# Changing a minibinder against a DUF6378 domain-containing protein

The target is a DUF6378 domain-containing protein from Alphaproteobacteria.

Target sequence: MKAADFLSQVALIVRERGEVYGDPRANLGDTAARWSATLGHKVTPAQVCLCMVDLKMSRLKASPRHLDSLQDICGYISLLAEIVTD

Starting binder sequence: MEPITFEEFRELLREGAEEANELIDEFGEDEAAERLEQRAEEEPDPEAREFLRAAAEAMETFAGSFISSDAKYLAIVMFLAVARRIARRRAQ

Predicted structure:
Amino acid sequence: MKAADFLSQVALIVRERGEVYGDPRANLGDTAARWSATLGHKVTPAQVCLCMVDLKMSRLKASPRHLDSLQDICGYISLLAEIVTD
Amino acid sequence: MEPITFEEFRELLREGAEEANELIDEFGEDEAAERLEQRAEEEPDPEAREFLRAAAEAMETFAGSFISSDAKYLAIVMFLAVARRIARRRAQ
Repeated sequence: MKAADFLSQVALIVRERGEVYGDPRANLGDTAARWSATLGHKVTPAQVCLCMVDLKMSRLKASPRHLDSLQDICGYISLLAEIVTD
Repeated sequence: MEPITFEEFRELLREGAEEANELIDEFGEDEAAERLEQRAEEEPDPEAREFLRAAAEAMETFAGSFISSDAKYLAIVMFLAVARRIARRRAQ
């Protein structure tokens, strides 16, 4: 797969997942709220994105060809980019 | 339970993810999750038990949240990170 084709697939996944699972930024907010409650300190949606990238990198270390993890890293980075450019 | 810094949390998550990968490699995701659920129920300290259960539940709402259905993997990682936090507190 060419790099540009991969990025196009990520863009489609981000759009389609929003339609099926609801707004990704709202989901990140819910995640951050739950993590905050569990940890006893505030966790922001941006910090959730960073943690998700960390976890997907760990999975790629064990399984370097895991396409879902490659797509997820780009997806979470793209959501992080959306958050920080607001 | 006392708050930790975000950087300490990231370290616990990375360590939890490494342990999760080993557990899943040995047993598969389904059995790994079942073993951890049983470990939570067997935890004798009620505060620690509630914390472990809350960690697992906090991760389940992310199933399909964005790209993939990794909810079970994420729940396993969070559980192990919290368990490591509890163990570190007890060793002090």

All structures and binding effects described here are computed predictions, not measurements.

## Glutamine 38 to glutamate

The binder's Gln38, in helix 2, has no lasting contact with the target. With glutamate in place, the target is predicted to be engaged about as well as by the starting design, which remains the incumbent, or best design so far. Glu38 finds no steady partner either, so its charge probably lies too far from the interface to matter.

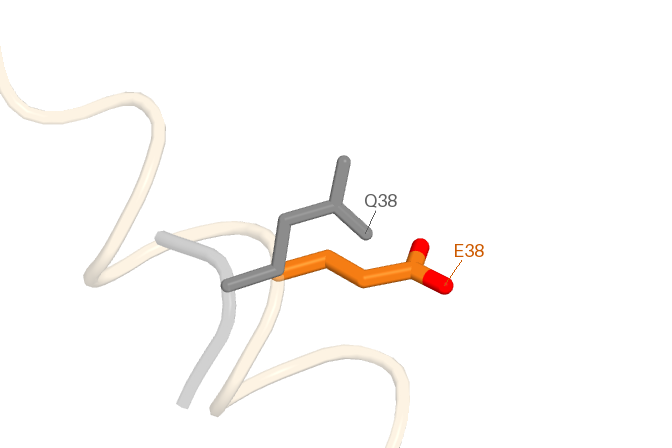
Glutamine 38 to glutamate, with the old side chain gray and the new one orange; target residues, blue in close-ups, are too distant to appear here. These views use one predicted model apiece and draw its polar contacts as dashes; the description keeps to bonds found in a majority of the models.

## Asparagine 21 to tryptophan

Asn21, in binder helix 1, hydrogen-bonds to the side chain and backbone of target Ser58 and rests against Ala62. The predicted binding verdict on tryptophan is steady, and the incumbent stays.

Trp21 lies against the target's Arg59 and Ala62, while binder Tyr73 loses its contact with that arginine. The new packing may roughly repay the lost interactions.

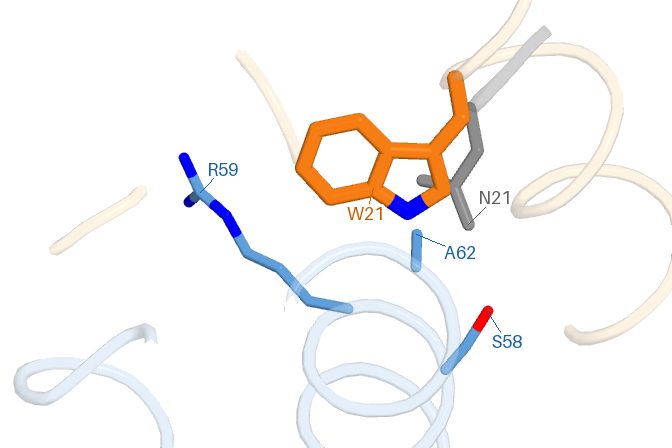
Asparagine 21 to tryptophan, beside target Ser58, Arg59 and Ala62.

## Isoleucine 4 to valine, phenylalanine 9 to valine, isoleucine 67 to methionine

In the binder's loops, Ile4 makes a backbone hydrogen bond to target His41, and Ile67 touches target Asp72. Phe9, in helix 1, covers the target's Trp35, Leu39 and Cys51. When the three changes are tried, modelled binding holds steady, and none is kept.

Val4 retains the hydrogen bond, while Val9 leaves the hydrophobic patch for target His41. Met67 reaches the target's Ile13, Val14, Asp72, Gly75 and Tyr76, with backbone hydrogen bonds to Arg17 and Tyr76. Gains around this loop may offset the missing ring.

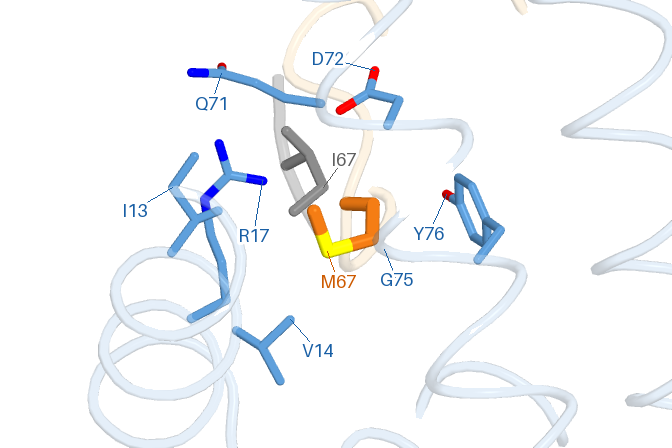
Isoleucine 67 to methionine, among target residues including Ile13, Val14, Arg17, Asp72 and Tyr76.

## Arginine 10 to tyrosine

Arg10, in binder helix 1, forms a salt bridge with target Asp54. With tyrosine there, predicted engagement is worse than the incumbent's, so arginine stays.

Tyr10 hydrogen-bonds to target Asp54 and lies against it and Cys51. A neutral hydroxyl is probably a poor substitute for a positive charge beside this carboxylate.

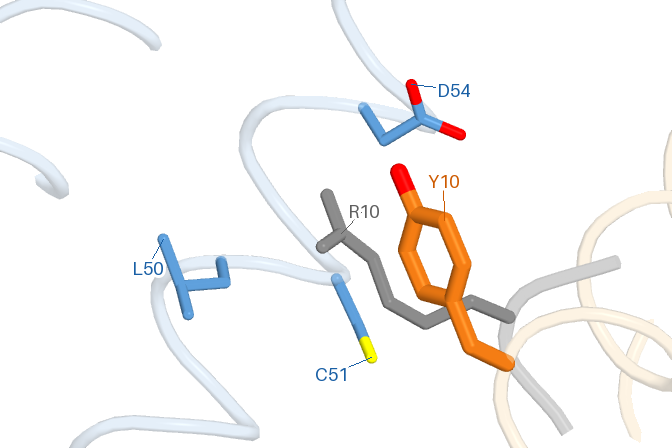
Arginine 10 to tyrosine, with target Leu50, Cys51 and Asp54.

## Glutamate 2 to aspartate, glutamate 29 to arginine

Glu2, in the binder's opening loop, grazes target Leu39, and Glu29, in helix 2, forms a salt bridge with target Arg59. The computed verdict on this pair is worsened binding, and both changes are dropped.

The variant cannot be placed reliably on the target. Repulsion between the new arginine and target Arg59 is a plausible cause, though neither change is tested alone.

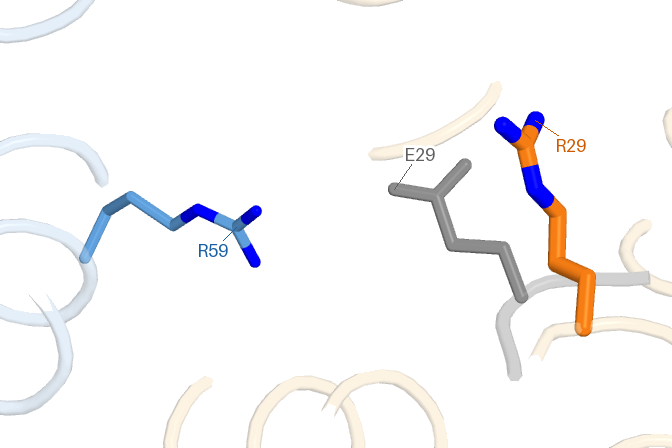
Glutamate 29 to arginine, with target Arg59.

## Phenylalanine 6 to glutamine, phenylalanine 66 to asparagine

The binder's Phe6, in helix 1, sits against target Gln47, Leu50 and Cys51. Its loop residue Phe66 meets target Val14, Gly75, Tyr76 and Leu79. With both replaced, predicted binding drops sharply, and the incumbent stands.

No dependable bound arrangement emerges. Small polar amides probably cover these largely nonpolar patches poorly, but the loss cannot be assigned to either site.

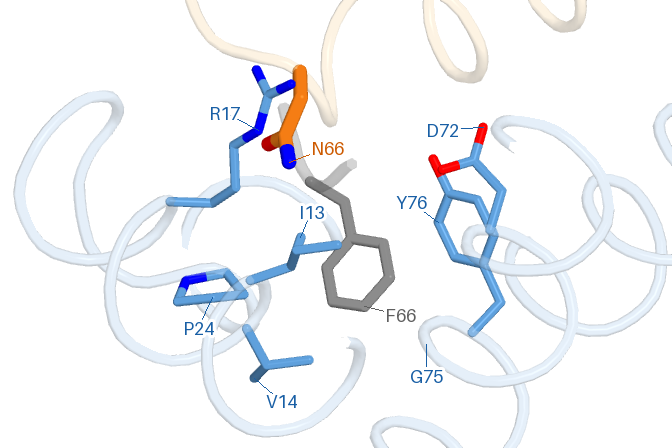
Phenylalanine 66 to asparagine, overlaid on the incumbent's pose near target residues including Val14, Gly75 and Tyr76.

## Threonine 5 to glycine, asparagine 21 to tryptophan, alanine 71 to phenylalanine

The binder's loop residue Thr5 brushes target His41, and its Asn21 hydrogen-bonds to target Ser58. Ala71, in binder helix 4, has no steady partner. With these changes in place, the target is predicted to be engaged better, and the variant becomes the incumbent.

The binder shifts its position. Phe71 reaches target Asn27, Leu28 and Met52, while Trp21 lies across target Leu55, Ser58 and Arg59 and hydrogen-bonds to the Leu55 backbone. Gly5 remains peripheral, and binder Asp25 takes over from Glu29 in pairing with target Arg59. Since Trp21 alone made no clear difference, the gain seems to need at least one companion change, plausibly the ring that fills space alanine could not reach.

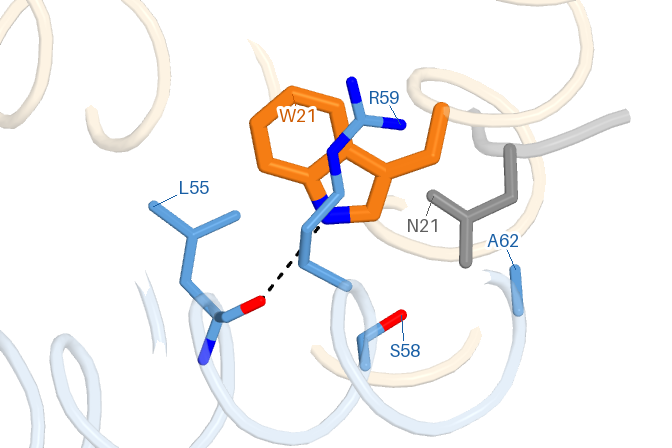
Asparagine 21 to tryptophan, with target Leu55, Ser58, Arg59 and Ala62.

## Isoleucine 4 to leucine, phenylalanine 6 to methionine, phenylalanine 9 to asparagine

Binder Ile4 now rests on target Leu39 and makes backbone hydrogen bonds to it and His41. The binder's Phe6 and Phe9 together cover target Trp35, Leu39, Gln47 and Cys51. The predicted verdict is greatly worsened binding, and the changes are discarded.

The variant's position on the target is uncertain. Removing two neighboring rings, one in favor of a polar side chain, probably breaks up a hydrophobic cluster.

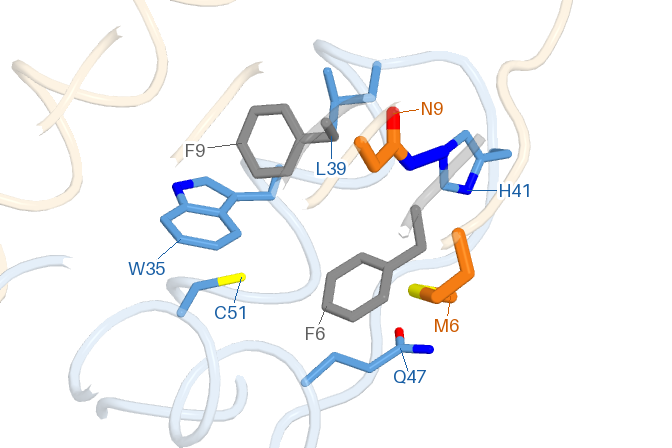
Phenylalanine 9 to asparagine and phenylalanine 6 to methionine, with target Trp35, Leu39, His41, Gln47 and Cys51.

## Phenylalanine 71 to isoleucine

The binder's Phe71 contacts target Asn27, Leu28 and Met52. When isoleucine is tried, modelled binding falls steeply, so phenylalanine stays.

Ile71 only skims target Thr31 and Met52, and binder Trp21 loses its hydrogen bond to target Leu55. This single change suggests that being hydrophobic is not enough here: the shorter, branched side chain seems to lack the ring's reach.

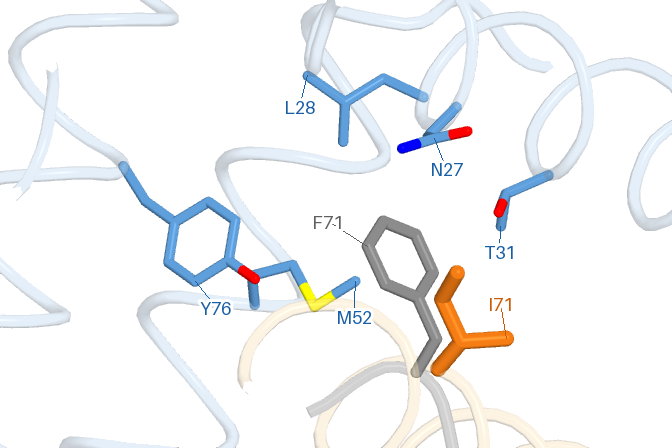
Phenylalanine 71 to isoleucine, with target Asn27, Leu28, Thr31, Met52 and Tyr76.

## Phenylalanine 9 to arginine, leucine 13 to valine, glutamate 18 to leucine

Along binder helix 1, Phe9 and Leu13 both press against target Trp35 and Cys51, while Glu18 lightly touches target Ser58 and Lys61. With all three changed, expected engagement is far worse than the incumbent's, and nothing is carried forward.

The prediction settles on no trustworthy pose. Arginine would bring charge into a hydrophobic patch and valine would fill less of it, so either could contribute.

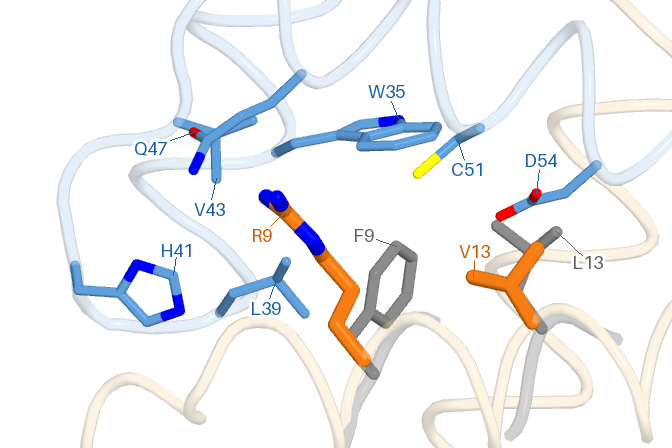
Phenylalanine 9 to arginine and leucine 13 to valine, overlaid on the incumbent's pose near target residues including Trp35, Leu39 and Cys51.

## Isoleucine 4 to arginine, phenylalanine 9 to isoleucine, arginine 10 to methionine

The binder's Ile4 and Phe9 meet the patch around target Leu39, and its Arg10 pairs with target Asp54. The computed verdict is much weaker binding, and the incumbent is retained.

The pose is too uncertain to read contacts from. Methionine cannot form the salt bridge, and the other changes may loosen the packing beside it.

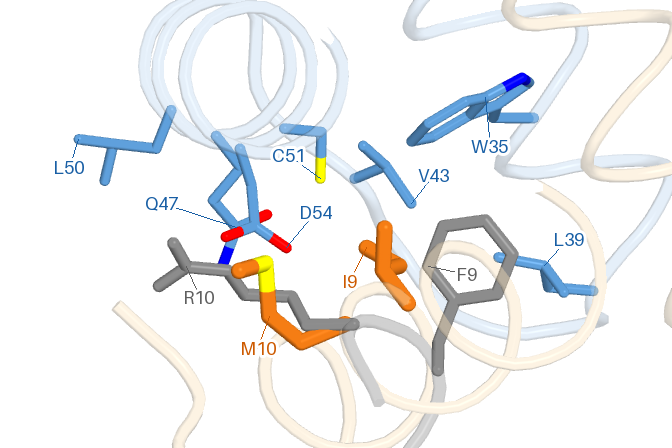
Phenylalanine 9 to isoleucine and arginine 10 to methionine, near target residues including Trp35, Leu39, Cys51 and Asp54.

## Glycine 5 to serine, tryptophan 21 to asparagine, phenylalanine 71 to alanine

Binder Gly5 grazes target His41, while the binder's Trp21 and Phe71 cover the patches around target Leu55 and Met52, respectively. When this combination is tried, predicted binding drops, and the incumbent stays.

The pose moves, Asn21 hydrogen-bonds to target Ser58, and Ala71 has no lasting contact. Binder Asp25 also loses its salt bridge. Returning to the starting residues at 21 and 71 supports the idea that aromatic packing helps, without separating the sites.

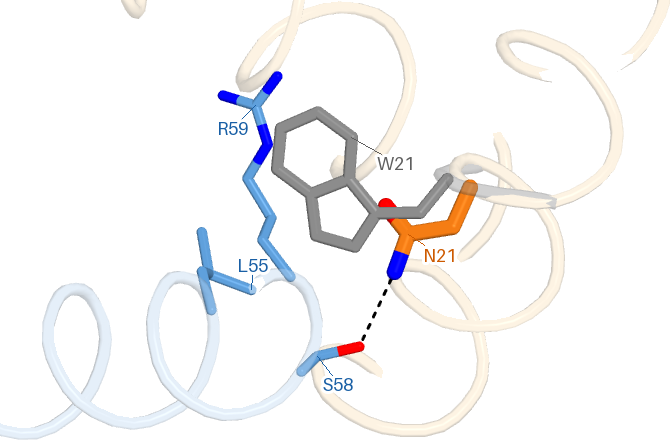
Tryptophan 21 to asparagine, with target Leu55, Ser58 and Arg59.

## Leucine 13 to phenylalanine

Leu13, in binder helix 1, touches target Trp35 and Cys51. With phenylalanine in place, modelled engagement is better, and this variant becomes the incumbent.

Phe13 keeps both contacts and extends to target Asp54 and Leu55. Binder Tyr73 also gains contact with that leucine, although Ile4 loses its hydrogen bond to target His41. The larger ring probably fills space that leucine left open.

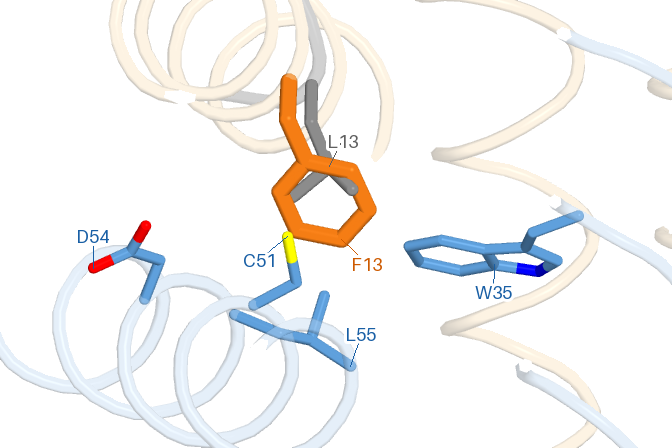
Leucine 13 to phenylalanine, with target Trp35, Cys51, Asp54 and Leu55.

## Isoleucine 67 to proline, methionine 78 to alanine

The binder's loop residue Ile67 now touches target Asn27, and its Met78, in helix 4, lies against target Trp35, Thr38 and Leu39. The predicted binding verdict is improved, and both changes enter the incumbent.

Pro67 still meets target Asn27, while Ala78 retains only target Trp35. Binder Pro3 gains contact with target Gly40, and binder Ile4 gains packing and a backbone-to-backbone hydrogen bond with target Leu39. Alanine may make room for the opening loop, and proline may stiffen its own loop, but their contributions are not isolated.

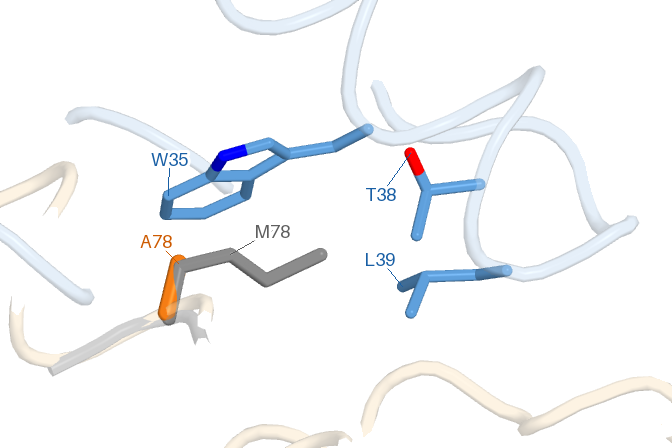
Methionine 78 to alanine, with target Trp35, Thr38 and Leu39.

## Phenylalanine 13 to tyrosine

The binder's Phe13 nestles among target Trp35, Cys51, Asp54 and Leu55. When tyrosine is tried, computed binding drops by a large margin, so phenylalanine remains.

Tyr13 touches the same residues, so the contacts do not explain the result. One possibility is the cost of burying a hydroxyl without a hydrogen-bond partner.

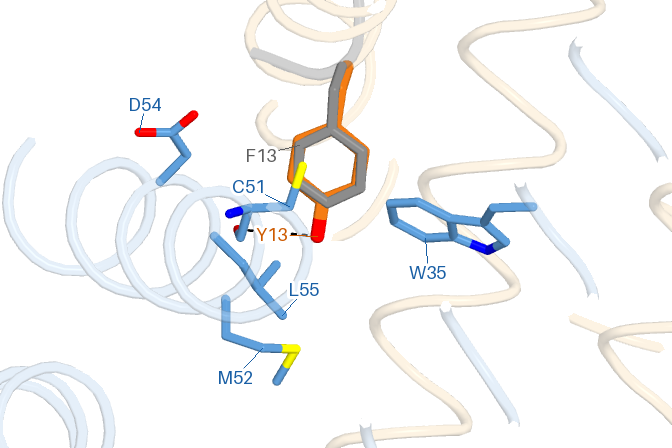
Phenylalanine 13 to tyrosine, with target Trp35, Cys51, Met52, Asp54 and Leu55.

## Aspartate 25 to glutamate, leucine 74 to tyrosine, valine 82 to serine

Asp25, in binder helix 1, pairs with target Arg59. In binder helix 4, Leu74 contacts target Trp35, Cys51 and Met52, and Val82 skims target Thr38 and Leu39. With these changes in place, predicted engagement is far worse, and the incumbent is unchanged.

Glu25 preserves the salt bridge, but Tyr74 loses target Cys51 and Ser82 has no steady contact. The backbone bond between binder Ile4 and target Leu39 also disappears. Tyrosine may be too bulky or polar for its site, though the other changes could share responsibility.

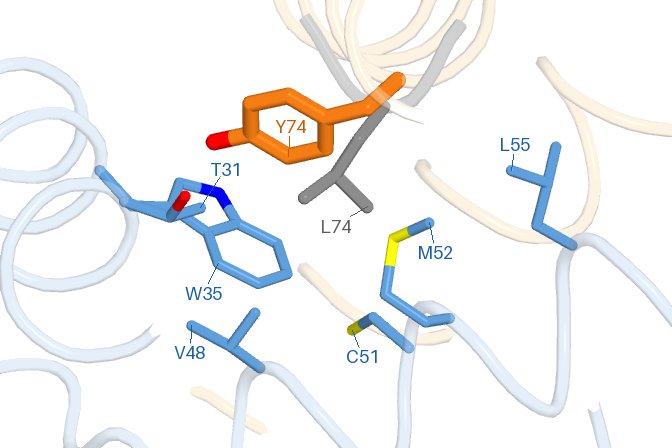
Leucine 74 to tyrosine, near target residues including Trp35, Cys51 and Met52.

## The final design

The best design is the variant that adds isoleucine 67 to proline and methionine 78 to alanine to the previously adopted Gly5, Phe13, Trp21 and Phe71. It is predicted to bind far better than the starting design, with a confidently modelled interface.

Final binder sequence: MEPIGFEEFRELFREGAEEAWELIDEFGEDEAAERLEQRAEEEPDPEAREFLRAAAEAMETFAGSFPSSDFKYLAIVAFLAVARRIARRRAQ

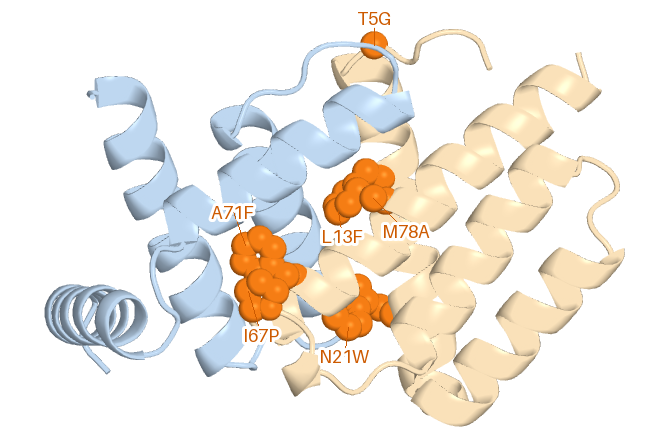
The final complex, with the target pale blue, the binder pale orange and side chains that differ from the start as orange spheres.

## What this target wants from a binder

The predictions favor a hydrophobic face, built from binder helices 1 and 4, over the target's Trp35, Leu39, Cys51, Met52 and Leu55. The clearest evidence is for phenylalanine at binder positions 13 and 71: it outperforms leucine and tyrosine at the first and isoleucine at the second. The binder's Phe6, Phe9, Trp21 and Leu74 extend this face, though their support comes from combined changes.

Around that core, the predictions favor complementary charges. The binder's Arg10 and Arg14 pair with target Asp54, its Glu18 with target Lys61, and its Asp25 with target Arg59; only Arg10 is tested alone. Binder Pro67 and Ala78 are favored as a pair, accompanied by a backbone hydrogen bond from binder Ile4 to target Leu39.

The predictions argue against putting polar or charged groups into the hydrophobic face, shrinking its rings without compensating contacts, or removing the positive charge at binder position 10. More tentatively, they disfavor a positive charge opposite target Arg59.